The target was tetratricopeptide repeat protein 30, possibly a single domain of it: MTAIKDGEYTATIYKLIKDGQYVEAIHILNSQLQKHTKSRAALSLLGYCYYHIQDFTNSAECYEQLTQLHPEVEEYKVYYAQSLYKAGAYPEATKASFVLDNPSSHIKVRRVPSAALKI

The starting design was a 93-residue minibinder: SARELRERSPDNLDQQFEASEELRRLARPPPIQPPAAEIAAMSDDELLRIARALGGRPGTLEDVRAALERVGSVLQRLNERLADRRRREEAAQ

Predicted structure:
């Protein structure tokens, strides 16, 4: 693990991301998140880093937490649905994406999506 | 004072993230691209696993492909909506 001085966390994290060192950034961001469990920045950057290394399951988990902590931010809901789709979690991706496309349909989506199965 | 904020919070990541549009742009995953070739290349076994996970009555494998393409199209529309909003916000600055 890389030791980081106080006041240098932000600069170190962004340098790693800009240099494409996503796995090292993930380690630091997870340590940050353990200390600051609701950090919007840490979750956003983790979600991005996981997405970029194609760990879409962990990316989706980051964006899910962001949608719960920041329900007013539409971007996180879109990123959540997108990460689920890339992860192959298609029932959940369908539900998440269609709810965003049809916001008044949240209450009773049977076995979404009925459009996916046609006889 | 920025110096006092840094000294009071060794992890001022959230403050800098909120203050900098450049930093927030780094947190944006790429927009989804149409996965038509990827979906077309799916094996029958893969499509059957997806059909079971969707929990519906078994349809044709073509119906499963069509459903996945519709989800992809919805996600593309949602990404275009985000991009349009960002352009309007940037033009207002």
């Amino acid at each position: 693990m890389t030791a980081i001085k106080d006041g240098e966390y932000t600069a170190t994290i962004y340098k790693l991301i800009k240099d494409g060192q996503y796995v090292e950034a993930i380690h630091i961001l997870n340590s940050q998140l353990q200390k600051h469990t609701k950090s919007r920045a840490a979750l956003s950057l983790l979600g991005y880093c996981y997405y970029h290394i194609q760990d879409f399951t962990n990316s989706a988990e980051c964006y899910e937490q962001l949608t719960q902590l920041h329900p007013e931010v539409e971007e996180y809901k879109v990123y959540y649905a997108q990460s689920l789709y890339k992860a192959g979690a298609y029932p959940e991706a369908t539900k998440a994406s269609f709810v965003l496309d049809n916001p008044s349909s949240h209450i009773k989506v049977r076995r979404v999506p009925s459009a996916a199965l046609k006889i | 004072s920025a110096r006092e904020l840094r000294e009071r919070s060794p992890d001022n990541l959230d403050q800098q993230f909120e203050a900098s549009e450049e930093l927030r742009r780094l947190a944006r995953p790429p927009p989804i691209q149409p996965p038509a070739a990827e979906i077309a290349a799916m094996s029958d076994d893969e499509l059957l696993r997806i059909a079971r996970a969707l929990g519906g009555r078994p349809g044709t494998l073509e119906d499963v492909r069509a459903a996945l393409e519709r989800v992809g199209s919805v996600l593309q529309r949602l990404n275009e909506r985000l991009a349009d909003r960002r352009r309007r916000e940037e033009a207002a600055q």

The site stretched across the target's helical repeats. The binder's first two helices covered target Thr10, Tyr14 and the stretch from Ser39 to Ser44, and a proline-rich loop crossed target Tyr51, Tyr79 and Gln82. The binder's long last helix lay along target Tyr85, Thr94 and Ser97 and ended in salt bridges to target Glu74 and Glu75. All structures and binding changes here came from computation, not from the bench.

Carrying p.Asp11Ser + p.Arg70Lys, the binder was predicted to bind like the parent sequence. In the loop, Asp11 had rested on target Tyr9, whereas the serine met target His36. On the last helix, Lys70 reached target Phe98, where the arginine had no steady partner. Neither swap was kept.

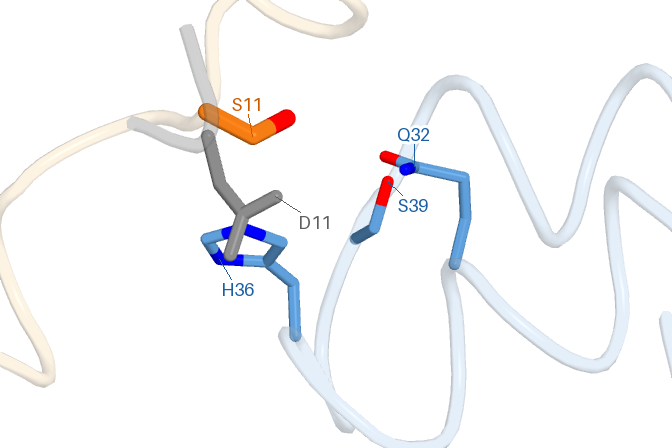
The p.Asp11Ser swap near target Gln32, His36 and Ser39, with the old binder laid onto the new pose, the old side chain gray, the new one orange and the target blue. Here and below, any dashes link polar atoms that lie close in one sampled model; the discussion ignores those that don't recur across predictions.

Under p.Leu23Val, the modelled interface became neither stronger nor weaker. The shorter side chain on the second helix still lay against target Tyr14, so either aliphatic residue seemed adequate. The leucine stayed.

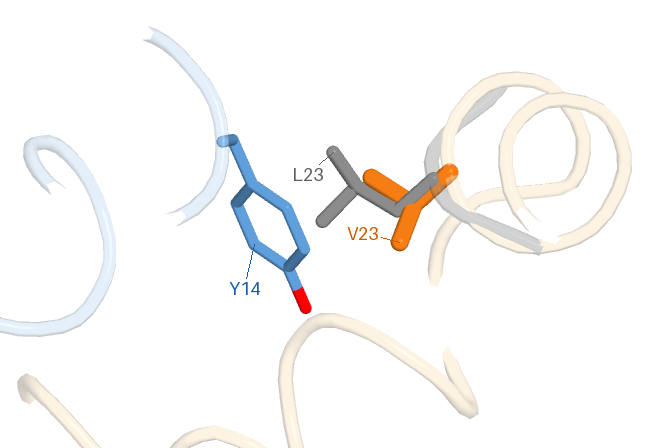
The p.Leu23Val swap beside target Tyr14.

Mutant p.Leu75Phe had lower predicted affinity than the parent sequence and was dropped. From the last helix, both side chains touched target Ala81, Gln82, Tyr85 and Ser97. The contacts alone did not explain the loss, but a rigid ring may have fitted that hollow less comfortably than leucine.

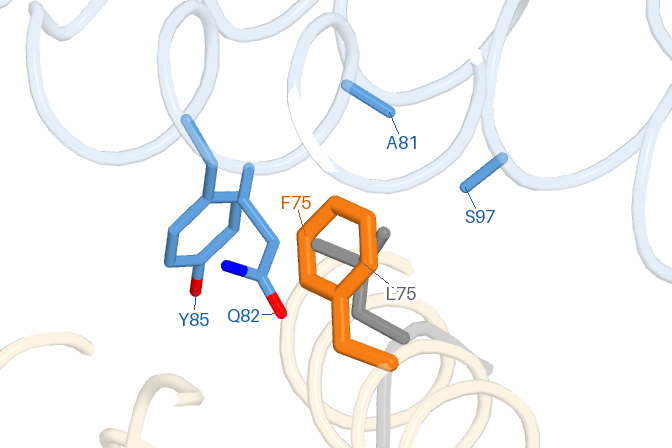
The p.Leu75Phe swap among target Ala81, Gln82, Tyr85 and Ser97.

With p.Gly59Thr + p.Asp63Ser, the binder was expected to hold about as well as before. Loop position 59 had no steady contact in either form, and Ser63, on the last helix, gave up only the aspartate's faint touch on target Ala116 and Ile119. The pair was set aside.

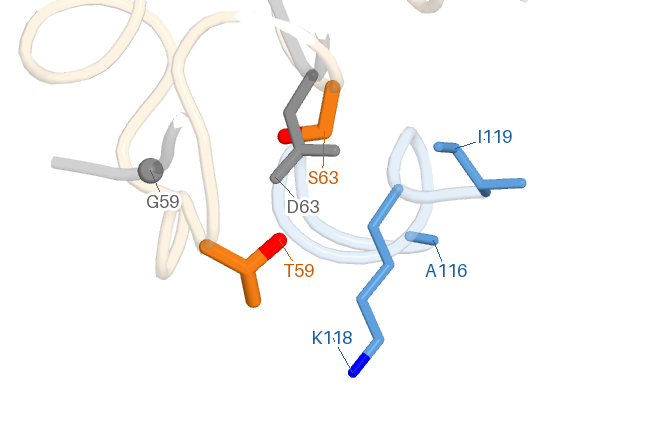
The p.Gly59Thr + p.Asp63Ser swaps, shown with target Ala116, Lys118 and Ile119.

The swap p.Arg57Gly left the computed interface about as strong and was not retained. Neither residue engaged the target consistently from this loop, and a salt bridge appearing between binder Arg86 and target Glu75 brought no evident benefit.

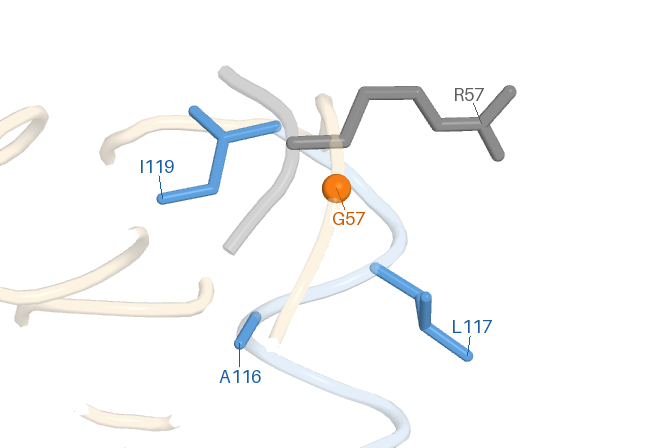
The p.Arg57Gly swap, shown with target Ala116, Leu117 and Ile119.

For p.Val71Thr, predicted affinity rose above that of the parent sequence. Valine on the last helix had sat against target Tyr85 and Thr94. Threonine, nearly identical in shape, kept that packing and added a hydrogen bond to target Thr94. The gain probably came from supplying a polar partner without disturbing the fit. This mutant became the parent sequence.

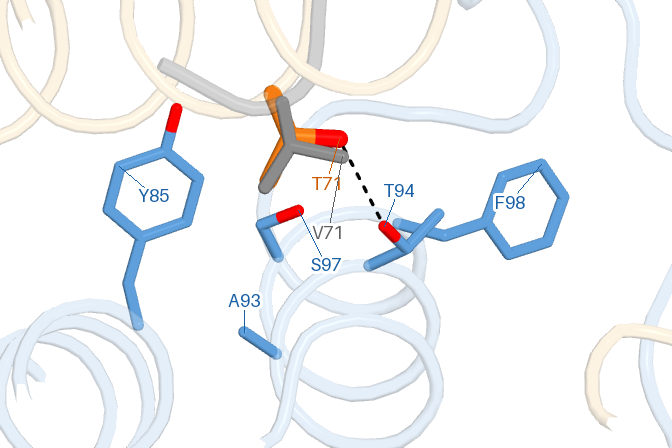
The p.Val71Thr swap among target Tyr85, Ala93, Thr94, Ser97 and Phe98.

Carrying p.Glu22His + p.Leu75Phe, the binder was predicted to bind worse than the new parent sequence. Glu22, on the second helix, had leaned on target Tyr14 and hydrogen-bonded to it, and histidine did neither. Phe75 kept the leucine's neighbours, while binder Leu26 and Ala27 lost their hold on target Ile17 and Ser44, respectively. Since phenylalanine had already cost something alone, the histidine's share was unclear. Both were discarded.

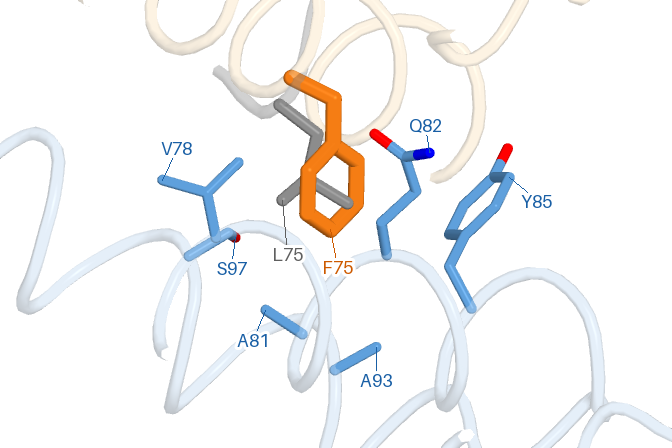
The p.Leu75Phe swap among target Val78, Ala81, Gln82, Tyr85 and Ser97.

Under p.Pro10Asp + p.Leu82His, the predicted strength of the interface hardly moved. Loop residue Pro10 had only grazed target Gln32, and the aspartate found no partner. Late in the last helix, Leu82 had covered target Glu75, Val78 and Tyr79, whereas histidine held only Glu75. The binder's Arg81 also lost its salt bridge to target Glu74, so this end appeared forgiving. The parent sequence stood.

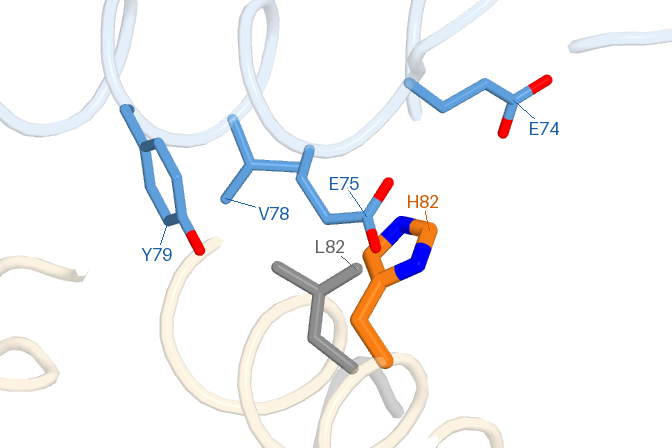
The p.Leu82His swap near target Glu74, Glu75, Val78 and Tyr79.

Mutant p.Arg8Tyr matched the parent sequence in computed affinity and went no further. Neither side chain made lasting contact from this loop, so the ring presumably had nothing to bury itself against.

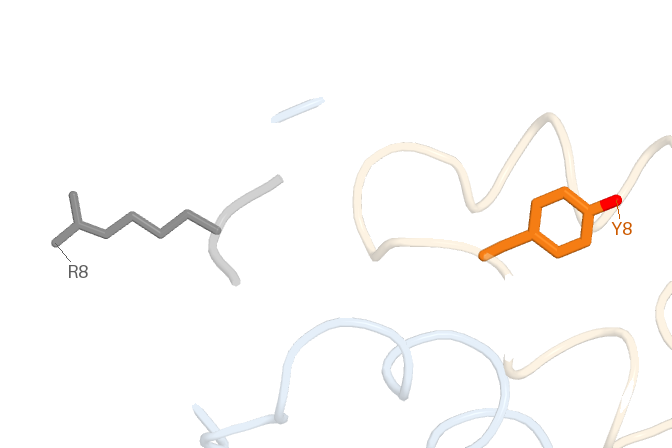
The p.Arg8Tyr swap, with the old binder laid onto the new pose and no target residue close enough to draw.

With p.Asn12Arg + p.Phe17Tyr, modelled binding again resembled that of the parent sequence. Arg12 brushed target Thr10 from a previously unengaged loop position. On the first helix, Tyr17 kept the phenylalanine's contacts with target Ala41 and Ser44, extended to Arg40 and Leu45, and hydrogen-bonded to Ser44. The added contacts yielded no clear advantage, and the swaps were left behind.

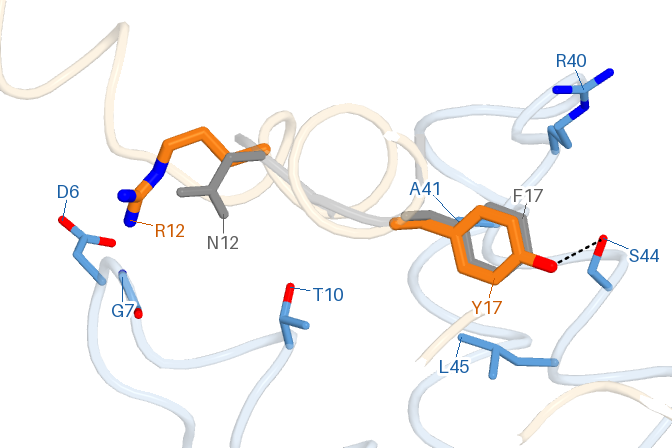
The p.Asn12Arg + p.Phe17Tyr swaps near target Thr10, Arg40, Ala41, Ser44 and Leu45.

Under p.Leu26Glu, the interface was predicted to be neither stronger nor weaker. Leucine on the second helix had packed against target Tyr14, Ile17 and Lys18, while glutamate merely skimmed target Tyr14 and Tyr48. Binder Glu22 also let go of target Tyr14, although the backbone of binder Leu23 gained a hydrogen bond to it. Why the lost packing cost so little was not obvious. Leucine was retained.

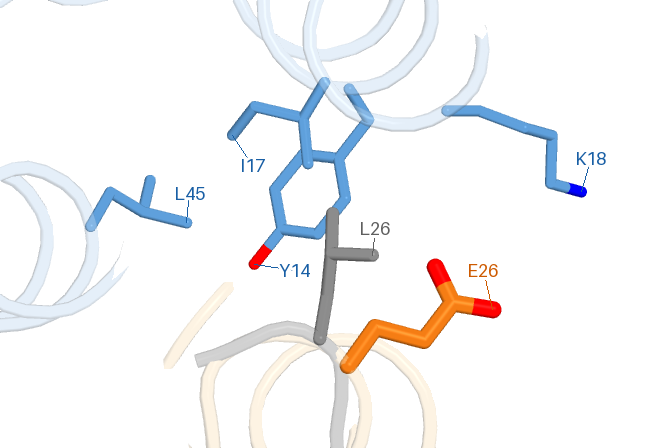
The p.Leu26Glu swap near target Tyr14, Ile17, Lys18 and Leu45.

For p.Gln16Thr, expected affinity stayed level with the parent sequence. Both residues rested on target Thr10 from the first helix, suggesting that the longer side chain was dispensable. The swap was not adopted.

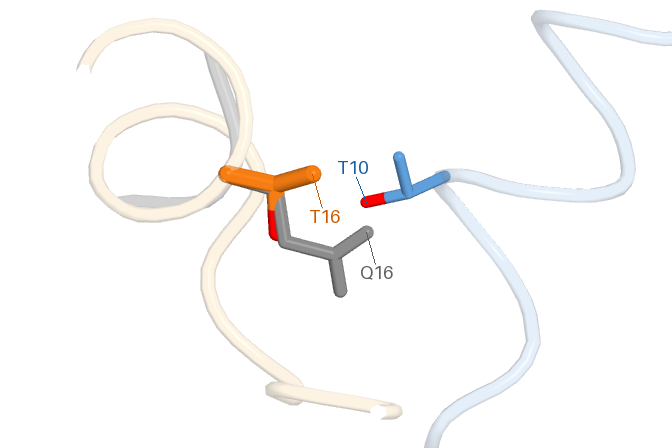
The p.Gln16Thr swap beside target Thr10.

Carrying p.Ala27Ile + p.Pro29Leu, the binder was predicted to bind better than the parent sequence. At the end of the second helix, Ile27 kept the alanine's contacts with target Ser44 and Leu45 and reached Tyr48. In the loop, Leu29 preserved the proline's packing on target Tyr51, Tyr63 and Tyr79, added Tyr48, and made a backbone hydrogen bond to Tyr79. Binder Asp11 also engaged target Gly7 and Tyr9. Larger aliphatic groups plausibly filled this tyrosine-lined surface better, and replacing proline freed a backbone NH, but neither swap was tested alone. Both passed into the parent sequence.

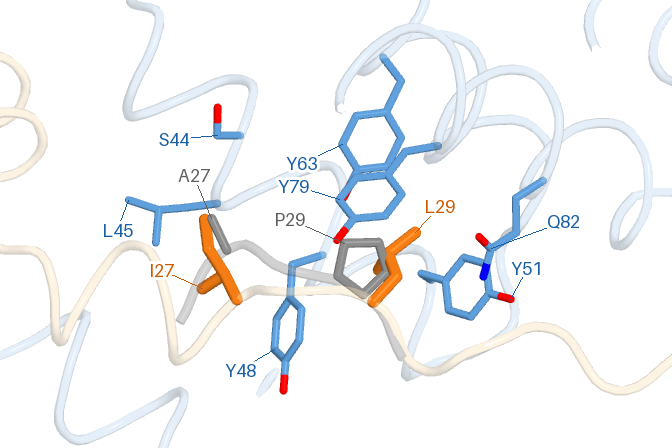
The p.Ala27Ile + p.Pro29Leu swaps among target Ser44, Leu45, Tyr48, Tyr51, Tyr63 and Tyr79.

Under p.Arg70Gln + p.Leu75Tyr, the modelled interface became far weaker, and the mutant was rejected. Position 70 lacked a steady contact before and after. Tyr75 kept the leucine's neighbours and hydrogen-bonded to the backbone of target Ala81, but binder Leu68 lost its backbone hydrogen bond to target Tyr85, and binder Asp11 loosened. Crowding by a ring at 75 would agree with the phenylalanine results, though the tyrosine's effect was not isolated.

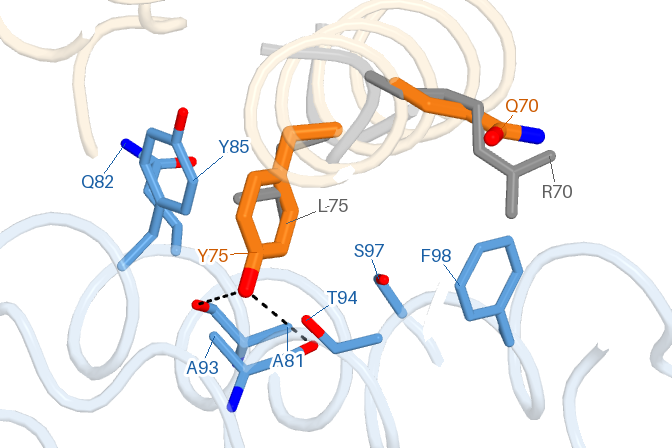
The p.Arg70Gln + p.Leu75Tyr swaps near target Ala81, Gln82, Tyr85, Ser97 and Phe98.

Mutant p.Pro35Ala + p.Thr71Asn had about the same predicted affinity as the parent sequence. Ala35 stayed against target Tyr85 and added a backbone hydrogen bond to it, while binder Leu68 lost its own. Asn71 kept the threonine's packing and its bond to target Thr94, and also bonded to that residue's backbone and to target Ser97. Another small polar residue thus seemed acceptable, but Pro35 and Thr71 remained.

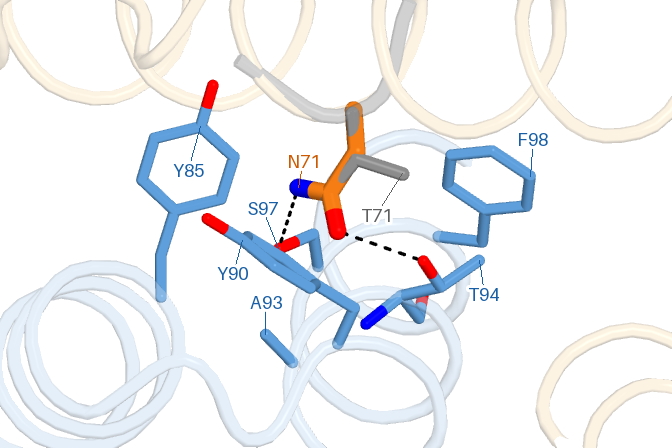
The p.Thr71Asn swap among target Tyr85, Tyr90, Thr94 and Ser97.

With p.Leu82Phe, the binder was expected to bind much like the parent sequence. The ring kept the leucine's contacts with target Glu75 and Val78 and reached Glu74, which lost its salt bridge to binder Arg81. There was apparently room for an aromatic here but no net reward, and it was not kept.

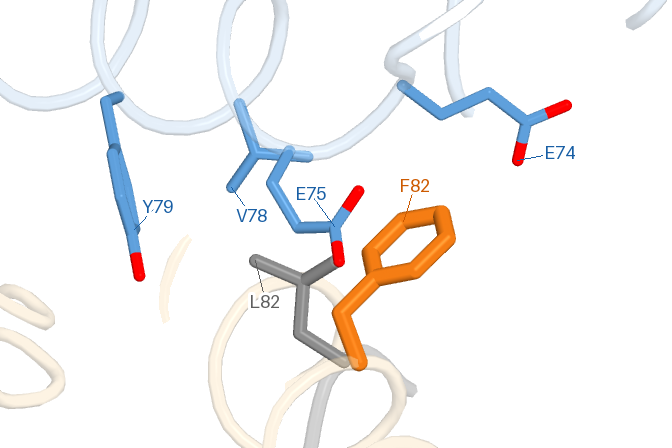
The p.Leu82Phe swap near target Glu74, Glu75, Val78 and Tyr79.

Under p.Pro31Tyr + p.Leu82Arg, the predicted interface became much weaker and the pose shifted. Loop residue Pro31 had lightly touched target Gln82, whereas the tyrosine grazed target Lys118 and Ile119. Arg82 lost the leucine's packing on target Glu75 and Val78 and formed no steady salt bridge, despite the acidic neighbourhood. Binder Glu22 also came away from target Tyr14. Either a disturbed loop or the lost packing could have been responsible. Neither swap was carried forward.

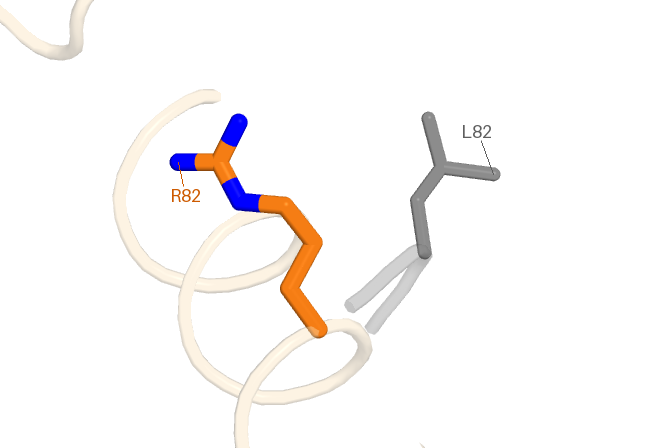
The p.Leu82Arg swap, with the old binder laid onto the new pose and no target residue close enough to draw.

The best design overall carried p.Ala27Ile + p.Pro29Leu + p.Val71Thr and was predicted to bind better than the start, with a confidently modelled interface: SARELRERSPDNLDQQFEASEELRRLIRLPPIQPPAAEIAAMSDDELLRIARALGGRPGTLEDVRAALERTGSVLQRLNERLADRRRREEAAQ

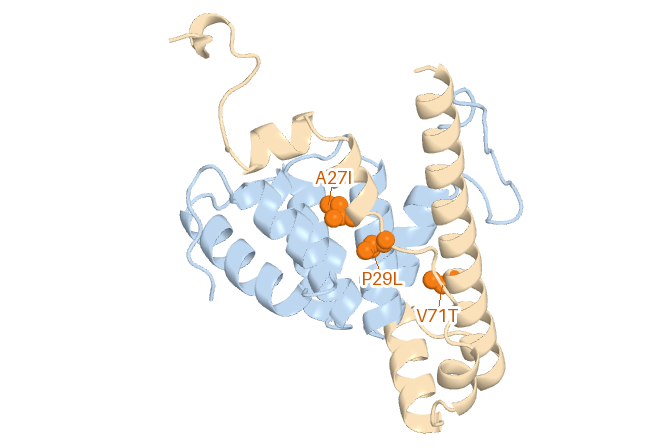
The whole final complex, with the target pale blue, the binder pale orange and the side chains that differ from the start as orange spheres.

For this target, the predictions favored aliphatic bulk at binder positions 27 and 29 together, against target Tyr48 and its neighbouring tyrosines. They favored a small hydrogen-bonding residue at 71, facing target Thr94, and leucine at 75, between target Ala81, Gln82, Tyr85 and Ser97. Binder Leu13, Asp14, Pro30, Ile32 and Leu78 also carried the modelled interface, as did the last helix's arginines facing target Glu74, Glu75 and Asp101, though none was itself swapped. Binder position 17 accommodated either aromatic tried, 23 either aliphatic, and 82 leucine, phenylalanine or histidine. The predictions argued against a ring at 75 and against combining Tyr31 with Arg82, and offered nothing for changing loop positions that never engaged the target.